Mutating a nanobody against a polyketide cyclase/dehydrase

Target, polyketide cyclase/dehydrase: MWTHEESIEIDATPAQVWAVFADVPGWQRWNAGIERIQLHGPFATGTTFTMQPPGTDAFVSTLIAVDEQQAFTDETLIDETRVVVDHRIEALSPRRVRVTYATQITGPEAASIGPQVTGDFGDVLRALKRIAEEAG

Starting nanobody (numbered sequentially, not by an antibody scheme): QVQLVESGGGLVQAGGSLRLSCAASGFTSPIILMAWYRQAPGKEREWVAAIETRDGSTKYADSVKGRFTISRDNAKNTVYLQMNSLKPEDTAVYYCYVVSRSEYWGQGTQVTVSA

Backbone model:
């Protein structure tokens, strides 16, 4: 099993961060790791989405949990390797949150895939912070 | 080169049925998902149904559950949408959507349901 966590504090409410998360088509505007994204239904547990990073093949992920204003979790299966990313919102005060991206990877390629999946999370979280604070 | 060819659209009375087909050709990598979207005049394109090729699992928009069925040919790259109990609000251009190394969109086939 390979795991990684990364967090950032954002001067926004849980609802403001959630509005950014729930706007899945809008993710490509602030997340440089996304060239194309297509949500195949509502932002809800069970919905799949197609995601394509710049210069790489597209893949399909499943929203396996969506807990409004608290967290969402996606799962991607690559052959026998399973990548799960949990996106948590923890309220610190009425207008300040901690957002954590927690990754768990299992299967034969976990150690080689892990750094590639999570390597840009610092930049992604800083971009999320900018967008969520601008909406506020 | 990749081609998506939709067929089966047309004019039908409310309560009727149509079967859409999308033949996918020219793919050099495995297809991982096939789906149908639709767009009514003046509205955004919306998802209708999807089928994953890995396990054959299917998902449907709430507005079409129980009336529409997505399926694919075992041997290949053809996806179908069986549309039963059609309503005027189902009137739209229906687009085939396929994911392989990239996403691909068909040119669309018109479905018109008269009252």
């Amino acid at each position: 099993m390979w795991t990684h966590e990364e967090s950032i504090e954002i001067d926004a409410t849980p609802a403001q961060v959630w509005a950014v998360f729930a706007d899945v088509p809008g993710w490509q505007r602030w997340n440089a790791g996304i060239e194309r994204i297509q949500l195949h239904g509502p932002f809800a547990t069970g919905t799949t989405f197609t995601m394509q990073p710049p210069g790489t093949d597209a893949f399909v992920s499943t929203l396996i949990a969506v807990d409004e204003q608290q967290a969402f979790t996606d799962e991607t299966l690559i052959d026998e390797t399973r990548v799960v990313v949990d996106h948590r919102i923890e309220a610190l005060s009425p207008r300040r949150v901690r957002v954590t991206y927690a990754t768990q990877i299992t299967g034969p390629e976990a150690a080689s895939i892990g750094p590639q999946v999570t390597g840009d999370f610092g930049d992604v979280l800083r971009a999320l912070k900018r967008i969520a604070e601008e909406a506020g | 080169q990749v081609q998506l060819v939709e067929s089966g659209g047309g004019l039908v009375q409310a309560g009727g049925s149509l079967r859409l087909s999308c033949a996918a050709s020219g793919f050099t990598s495995p297809i991982i998902l096939m789906a149908w979207y639709r767009q009514a005049p003046g509205k955004e394109r919306e998802w209708v149904a999807a089928i994953e090729t890995r396990d054959g699992s299917t998902k449907y928009a709430d507005s079409v559950k129980g009336r529409f069925t997505i399926s694919r040919d075992n041997a290949k790259n053809t996806v179908y949408l069986q549309m039963n109990s059609l309503k005027p609000e189902d009137t739209a251009v229906y687009y085939c959507y396929v994911v392989s190394r990239s996403e691909y969109w068909g040119q669309g086939t018109q479905v018109t349901v008269s009252a």

All structures and outcomes here are computed predictions, untested by experiment.

Round 1. Predicted affinity class for p.Leu33Val/p.Lys59Arg: compromised relative to the starting design, which is the first baseline. Binder Leu33, in CDR1, rests against target Val60, while binder Lys59, in CDR2, lies along target Gly46 and hydrogen-bonds to its backbone. The variant cannot be placed reliably, so its contacts are unknown. Valine may be too short to reach Val60, or arginine's broad tip may fit poorly at Gly46. Neither mutation is kept.

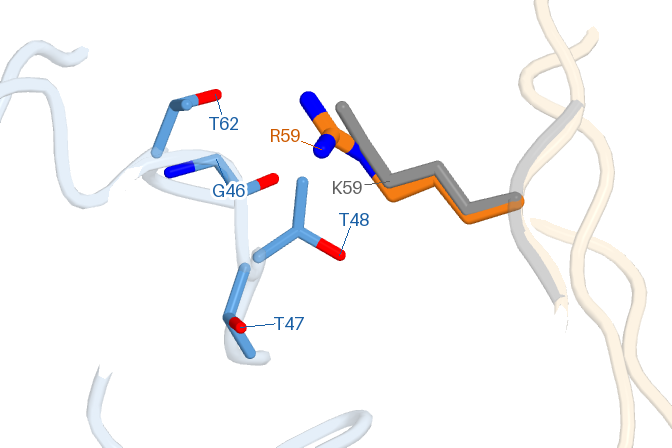
p.Lys59Arg overlaid on the earlier pose near target Gly46, Thr47, Thr48 and Thr62, with the old side chain gray, the new one orange and target residues blue. In every panel, a dashed line is a polar contact in that particular model; the text goes by what most predictions agree on, which may be fewer bonds.

Round 2. With p.Tyr97Phe/p.Ser100Pro, the binder is predicted to bind the target less tightly. In the binder's CDR3, Tyr97 lies against target Gln38 and His40 and hydrogen-bonds to target Thr50, whereas Ser100 only grazes target Ala58. No dependable binding mode emerges for the variant. Phenylalanine keeps the ring but lacks the hydroxyl for that bond, and proline restricts the loop's backbone, so either could be responsible. The baseline stays.

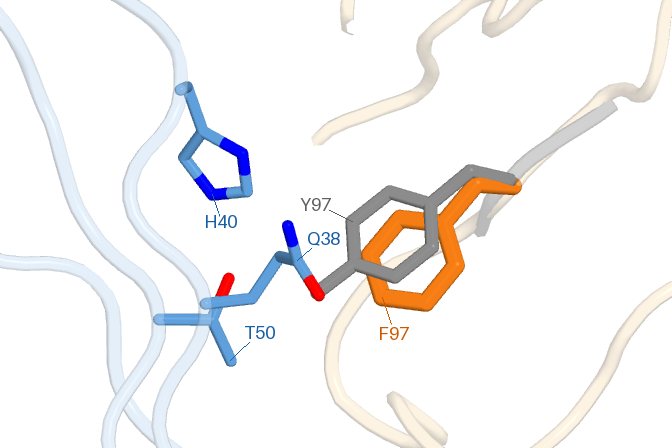
p.Tyr97Phe overlaid on the earlier pose, with target Gln38, His40 and Thr50.

Round 3. Quick pass on p.Arg54Leu/p.Tyr97Asn: seems to hurt predicted binding. Binder Arg54, in CDR2, leans on target Leu77. Leucine looks a reasonable partner for that nonpolar residue, but it has less reach and no charge. Asparagine at binder position 97 can still form hydrogen bonds, yet is probably too small to span target Gln38, His40 and Thr50. The variant's placement is too uncertain to check either idea, and the pair is dropped.

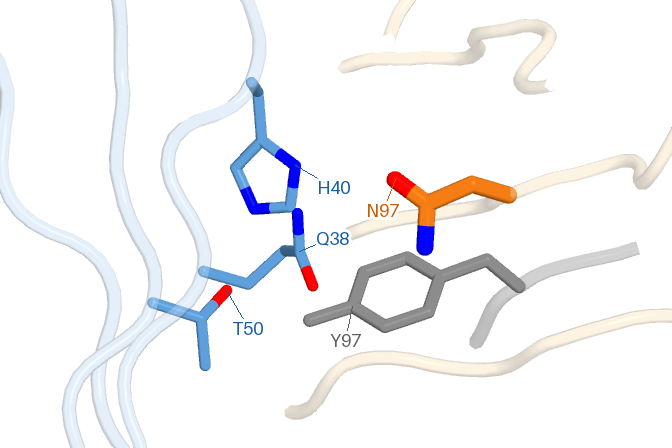
p.Tyr97Asn with target Gln38, His40 and Thr50.

Round 4. Modelled engagement of the target by the p.Lys59Tyr/p.Tyr97Met variant wanes. At binder position 59, a bulky ring replaces the flexible amine that reaches the backbone of target Gly46. At binder position 97, a flexible, nonpolar chain replaces the ring and hydroxyl that meet target Gln38, His40 and Thr50. Losing these polar anchors is a plausible cause, though the variant settles into no trustworthy arrangement. The starting design remains the baseline.

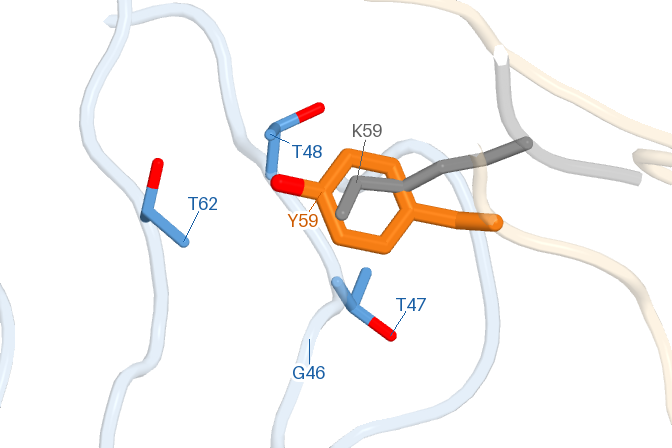
p.Lys59Tyr with target Gly46, Thr47, Thr48 and Thr62.

Round 5. Once p.Ile31Pro/p.Ile32Leu is made, the predicted interaction with the target is greatly strengthened. In the binder's CDR1, position 31 makes no lasting contact as either isoleucine or proline. Ile32 touches target Phe59 and Val60, while Leu32 keeps only Val60. Elsewhere, binder framework residue Trp105 comes to rest on target Gln38. The contacts at the mutated sites do not explain so large a gain. Proline may hold CDR1 in a favorable shape, but its effect is not isolated. Both mutations enter the baseline.

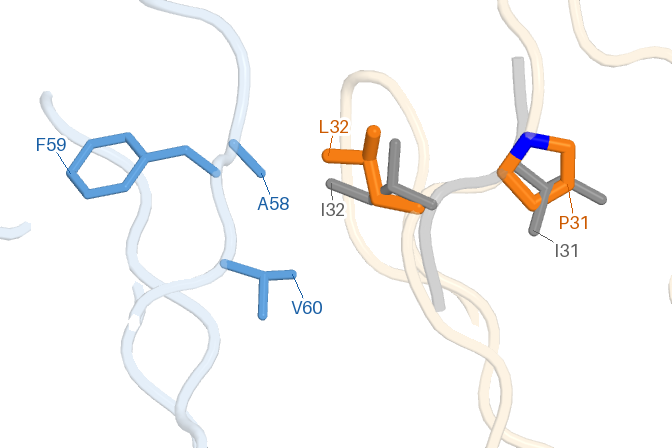
p.Ile31Pro/p.Ile32Leu with target Ala58, Phe59 and Val60.

Round 6. Status of p.Thr53Val/p.Arg101Gln: predicted affinity sharply diminished versus the baseline. Binder position 53, in CDR2, has no stable contact before or after. Binder Arg101, in CDR3, lies against target Asp57 and forms a salt bridge with it, with further backbone-mediated hydrogen bonds to target Gln52 and Ala58. Gln101 keeps the Asp57 contact and the Ala58 bond, but loses the salt bridge and the Gln52 bond. Binder Lys59 regains its bond to the backbone of target Gly46. Removing a positive charge beside an acidic loop residue is the likeliest cost, though Val53 could act indirectly. The pair is discarded.

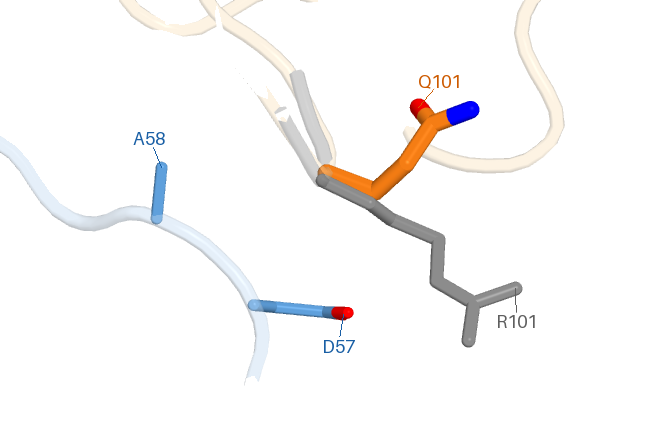
p.Arg101Gln with target Asp57 and Ala58.

Round 7. Predicted affinity class for p.Leu32Met/p.Tyr97Leu: severely compromised. Binder Met32 reaches target Phe59 as well as Val60, so its contacts suggest no harm. Binder Leu97, however, merely brushes target His40, giving up tyrosine's contact with Gln38 and its hydrogen bond to Thr50. Binder Glu103, in CDR3, picks up contacts with those same residues, including a bond to Thr50. The result suggests that this is a poor substitute for tyrosine's ring and hydroxyl. The baseline is unchanged.

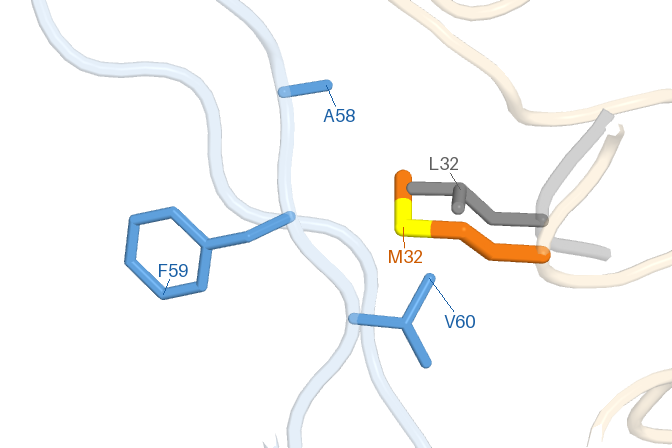
p.Leu32Met with target Ala58, Phe59 and Val60.

Round 8. With p.Ser57Asp/p.Ser102Arg, the binder is predicted to bind the target more tightly. Binder position 57, in CDR2, holds no persistent contact as serine or aspartate. In CDR3, binder Ser102 hydrogen-bonds to target Gln52, whereas Arg102 only skims Gln52 and Ala58. Losing a hydrogen bond does not account for an improvement. The added positive charge might suit the nearby target loop carrying Asp57, but that is conjecture, and neither mutation can be credited alone. Both are carried forward.

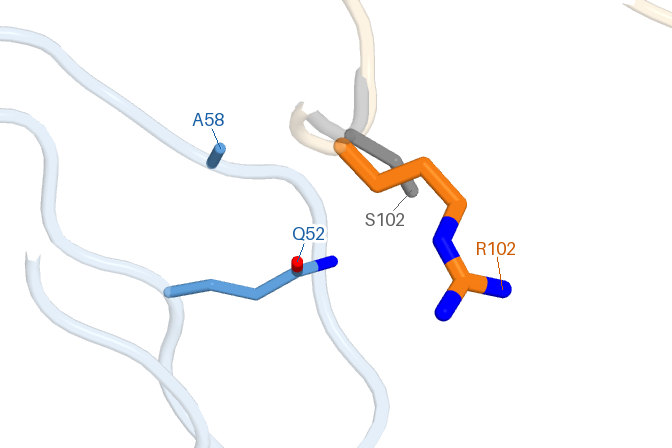
p.Ser102Arg with target Gln52 and Ala58.

Round 9. Quick pass on p.Val99Asn/p.Glu103Asp: seems to hurt predicted binding badly. In the binder's CDR3, Val99 sits against target Thr50, and Glu103 lies along target Arg36 and forms a salt bridge with it. The variant yields no credible complex. Asparagine lacks valine's compact, branched shape and may fit poorly against the strand, while aspartate keeps the charge but may fall short of Arg36. Neither is adopted.

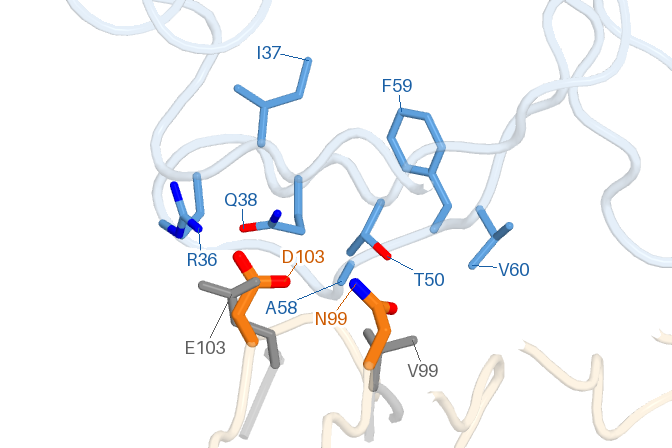
p.Val99Asn/p.Glu103Asp overlaid on the earlier pose, with target Arg36, Ile37, Gln38, Thr50, Ala58, Phe59 and Val60.

Round 10. Modelled engagement of the target by the p.Tyr97Phe/p.Ser100Arg variant wanes steeply. Binder position 97 again loses the hydroxyl that bonds to target Thr50, and a long, charged side chain replaces the binder serine that grazes target Ala58. As in round 2, the binding mode is unresolved. The repeat is consistent with a need for the hydroxyl, but both variants also replace Ser100, so the causes remain entangled. The baseline stands.

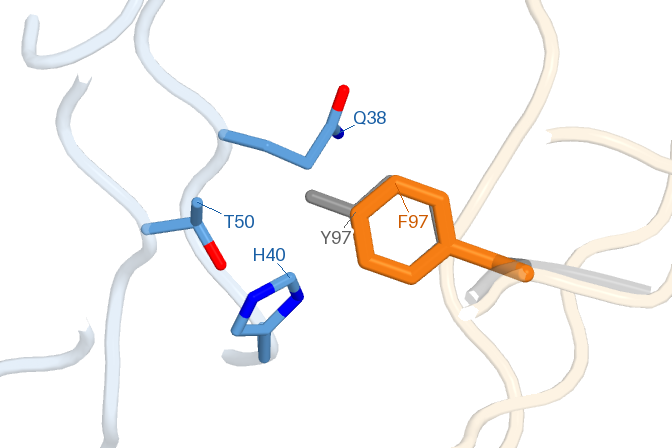
p.Tyr97Phe with target Gln38, His40 and Thr50.

Round 11. Once p.Lys59His/p.Ser100Phe is made, the predicted interaction with the target is heavily undermined. Binder His59 loses lysine's bond to the backbone of target Gly46 and finds no lasting replacement, perhaps because it is shorter. Binder Phe100 loses even serine's faint touch on target Ala58. Its neighbor Arg101 also loses its backbone hydrogen bond to target Gln52, which hints that the bulky ring disturbs CDR3. Both mutations are set aside.

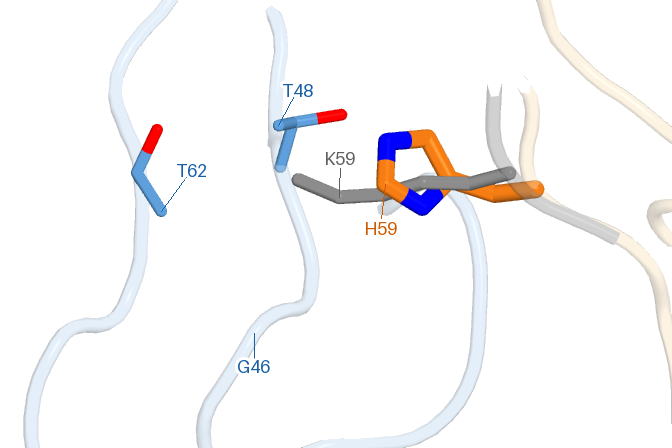
p.Lys59His with target Gly46, Thr48 and Thr62.

Round 12. Status of p.Leu32Ile/p.Arg102Ser: predicted affinity much diminished versus the baseline. Both binder positions revert to their starting residues and recover their old contacts: Ile32 touches target Phe59 alongside Val60, and Ser102 hydrogen-bonds to target Gln52. Binder Lys59 also meets target Thr48, but binder Glu103 loses its salt bridge to target Arg36. That loss may contribute, although the contacts hardly explain the size of the drop. Added contacts evidently need not make a better design. The baseline keeps Leu32 and Arg102.

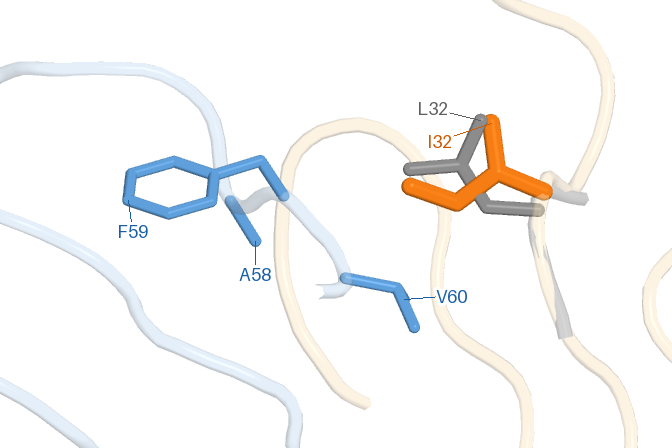
p.Leu32Ile with target Ala58, Phe59 and Val60.

Round 13. Predicted affinity class for p.Tyr97Arg/p.Ser100Asn: strongly compromised. Arginine at binder position 97 offers length and hydrogen-bond donors, but puts a charge where tyrosine's neutral ring lies against target Gln38 and His40 and its hydroxyl meets Thr50. Asparagine enlarges binder position 100 beside target Ala58. Either could spoil the fit, and the variant's position on the target is too doubtful to tell. Neither is retained.

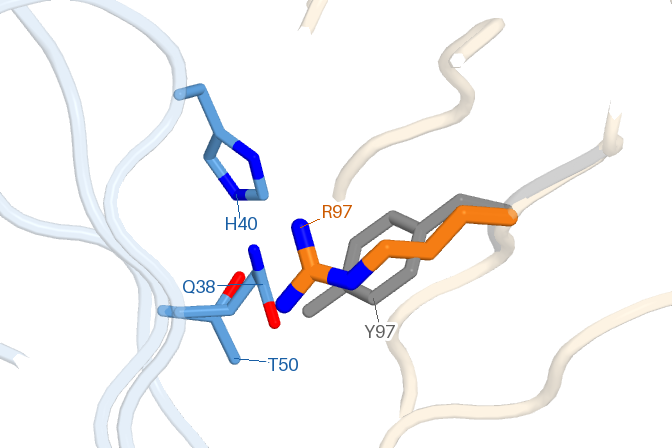
p.Tyr97Arg overlaid on the earlier pose, with target Gln38, His40 and Thr50.

Round 14. With p.Leu32Ile/p.Val99Thr, the binder is predicted to bind the target more tightly. Binder Ile32 again adds target Phe59 to its Val60 contact. Binder Thr99 keeps valine's contact with target Thr50, adds a hydrogen bond to it and also touches Val60. Threonine has valine's branched shape with a hydroxyl in place of one methyl, which plausibly suits a site between a polar and a nonpolar residue. Since round 12 shares p.Leu32Ile, the contrast suggests that Thr99, the retained Arg102 or both make the difference. Both mutations join the baseline.

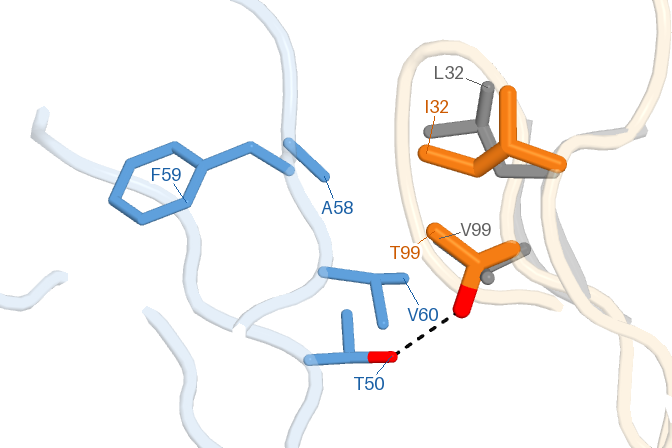
p.Leu32Ile/p.Val99Thr with target Thr50, Ala58, Phe59 and Val60.

Round 15. Quick pass on p.Thr99Ser/p.Arg101Ile: seems to hurt predicted binding severely. Serine at binder position 99 keeps a hydroxyl but lacks the methyl that probably helps threonine nestle against target Thr50 and Val60. Isoleucine at binder position 101 cannot form a salt bridge with target Asp57, echoing round 6, and might also disturb the bonds to target Gln52 and Ala58. With no reliable model of the complex, these remain inferences. The pair is not kept.

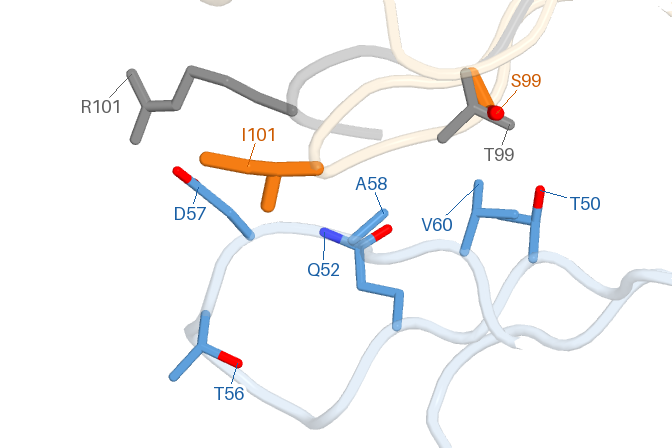
p.Thr99Ser/p.Arg101Ile overlaid on the earlier pose, with target Thr50, Gln52, Thr56, Asp57, Ala58 and Val60.

The best design is the baseline from round 14, with a confidently modelled interface and much better predicted binding than the start. It carries p.Ile31Pro/p.Ser57Asp/p.Val99Thr/p.Ser102Arg, with position 32 back at isoleucine.

Final nanobody: QVQLVESGGGLVQAGGSLRLSCAASGFTSPPILMAWYRQAPGKEREWVAAIETRDGDTKYADSVKGRFTISRDNAKNTVYLQMNSLKPEDTAVYYCYVTSRREYWGQGTQVTVSA

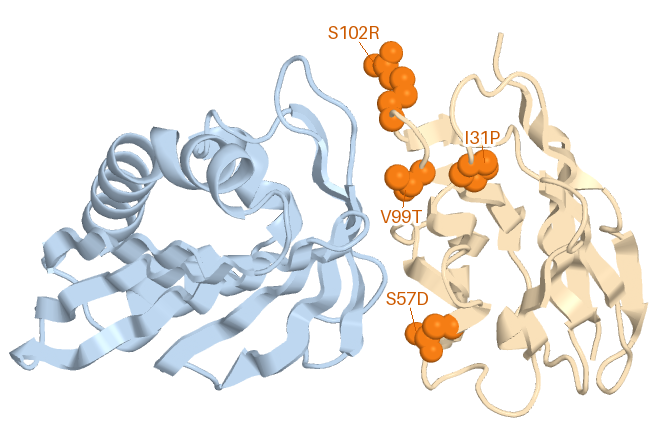
The whole final complex, with the target pale blue, the binder pale orange and the side chains that differ from the start as orange spheres.

The predictions favor a binder that covers the target's strands with aromatic and branched side chains and reaches the adjoining loops with polar ones. Around target Gln38, His40 and Thr50, they favor the ring and hydroxyl of binder Tyr97, supported by framework Tyr37, Trp47 and Trp105. Between target Thr50 and Val60, they favor a small branched residue, with binder Thr99 adding a hydrogen bond. Target Phe59 and Val60 suit aliphatic side chains, supplied by binder Ile32 and Leu33. Target Asp57 appears to want a positive partner, binder Arg101, whose backbone also bonds to target Gln52 and Ala58.

At the edges, the favored residues are long ones: binder Lys59 at target Gly46, Arg54 at target Leu77 and Asp79, and Glu103 at target Arg36, though that salt bridge is absent from the final model. Binder Pro31, Asp57 and Arg102 belong to the improved designs despite little or no direct contact. The predictions argue against replacing binder Tyr97 or Lys59, neutralizing Arg101, enlarging or stiffening Ser100, or giving up the branched shape at position 99. Because every mutation is tested with a partner, these cautions rest on recurring patterns rather than isolated effects.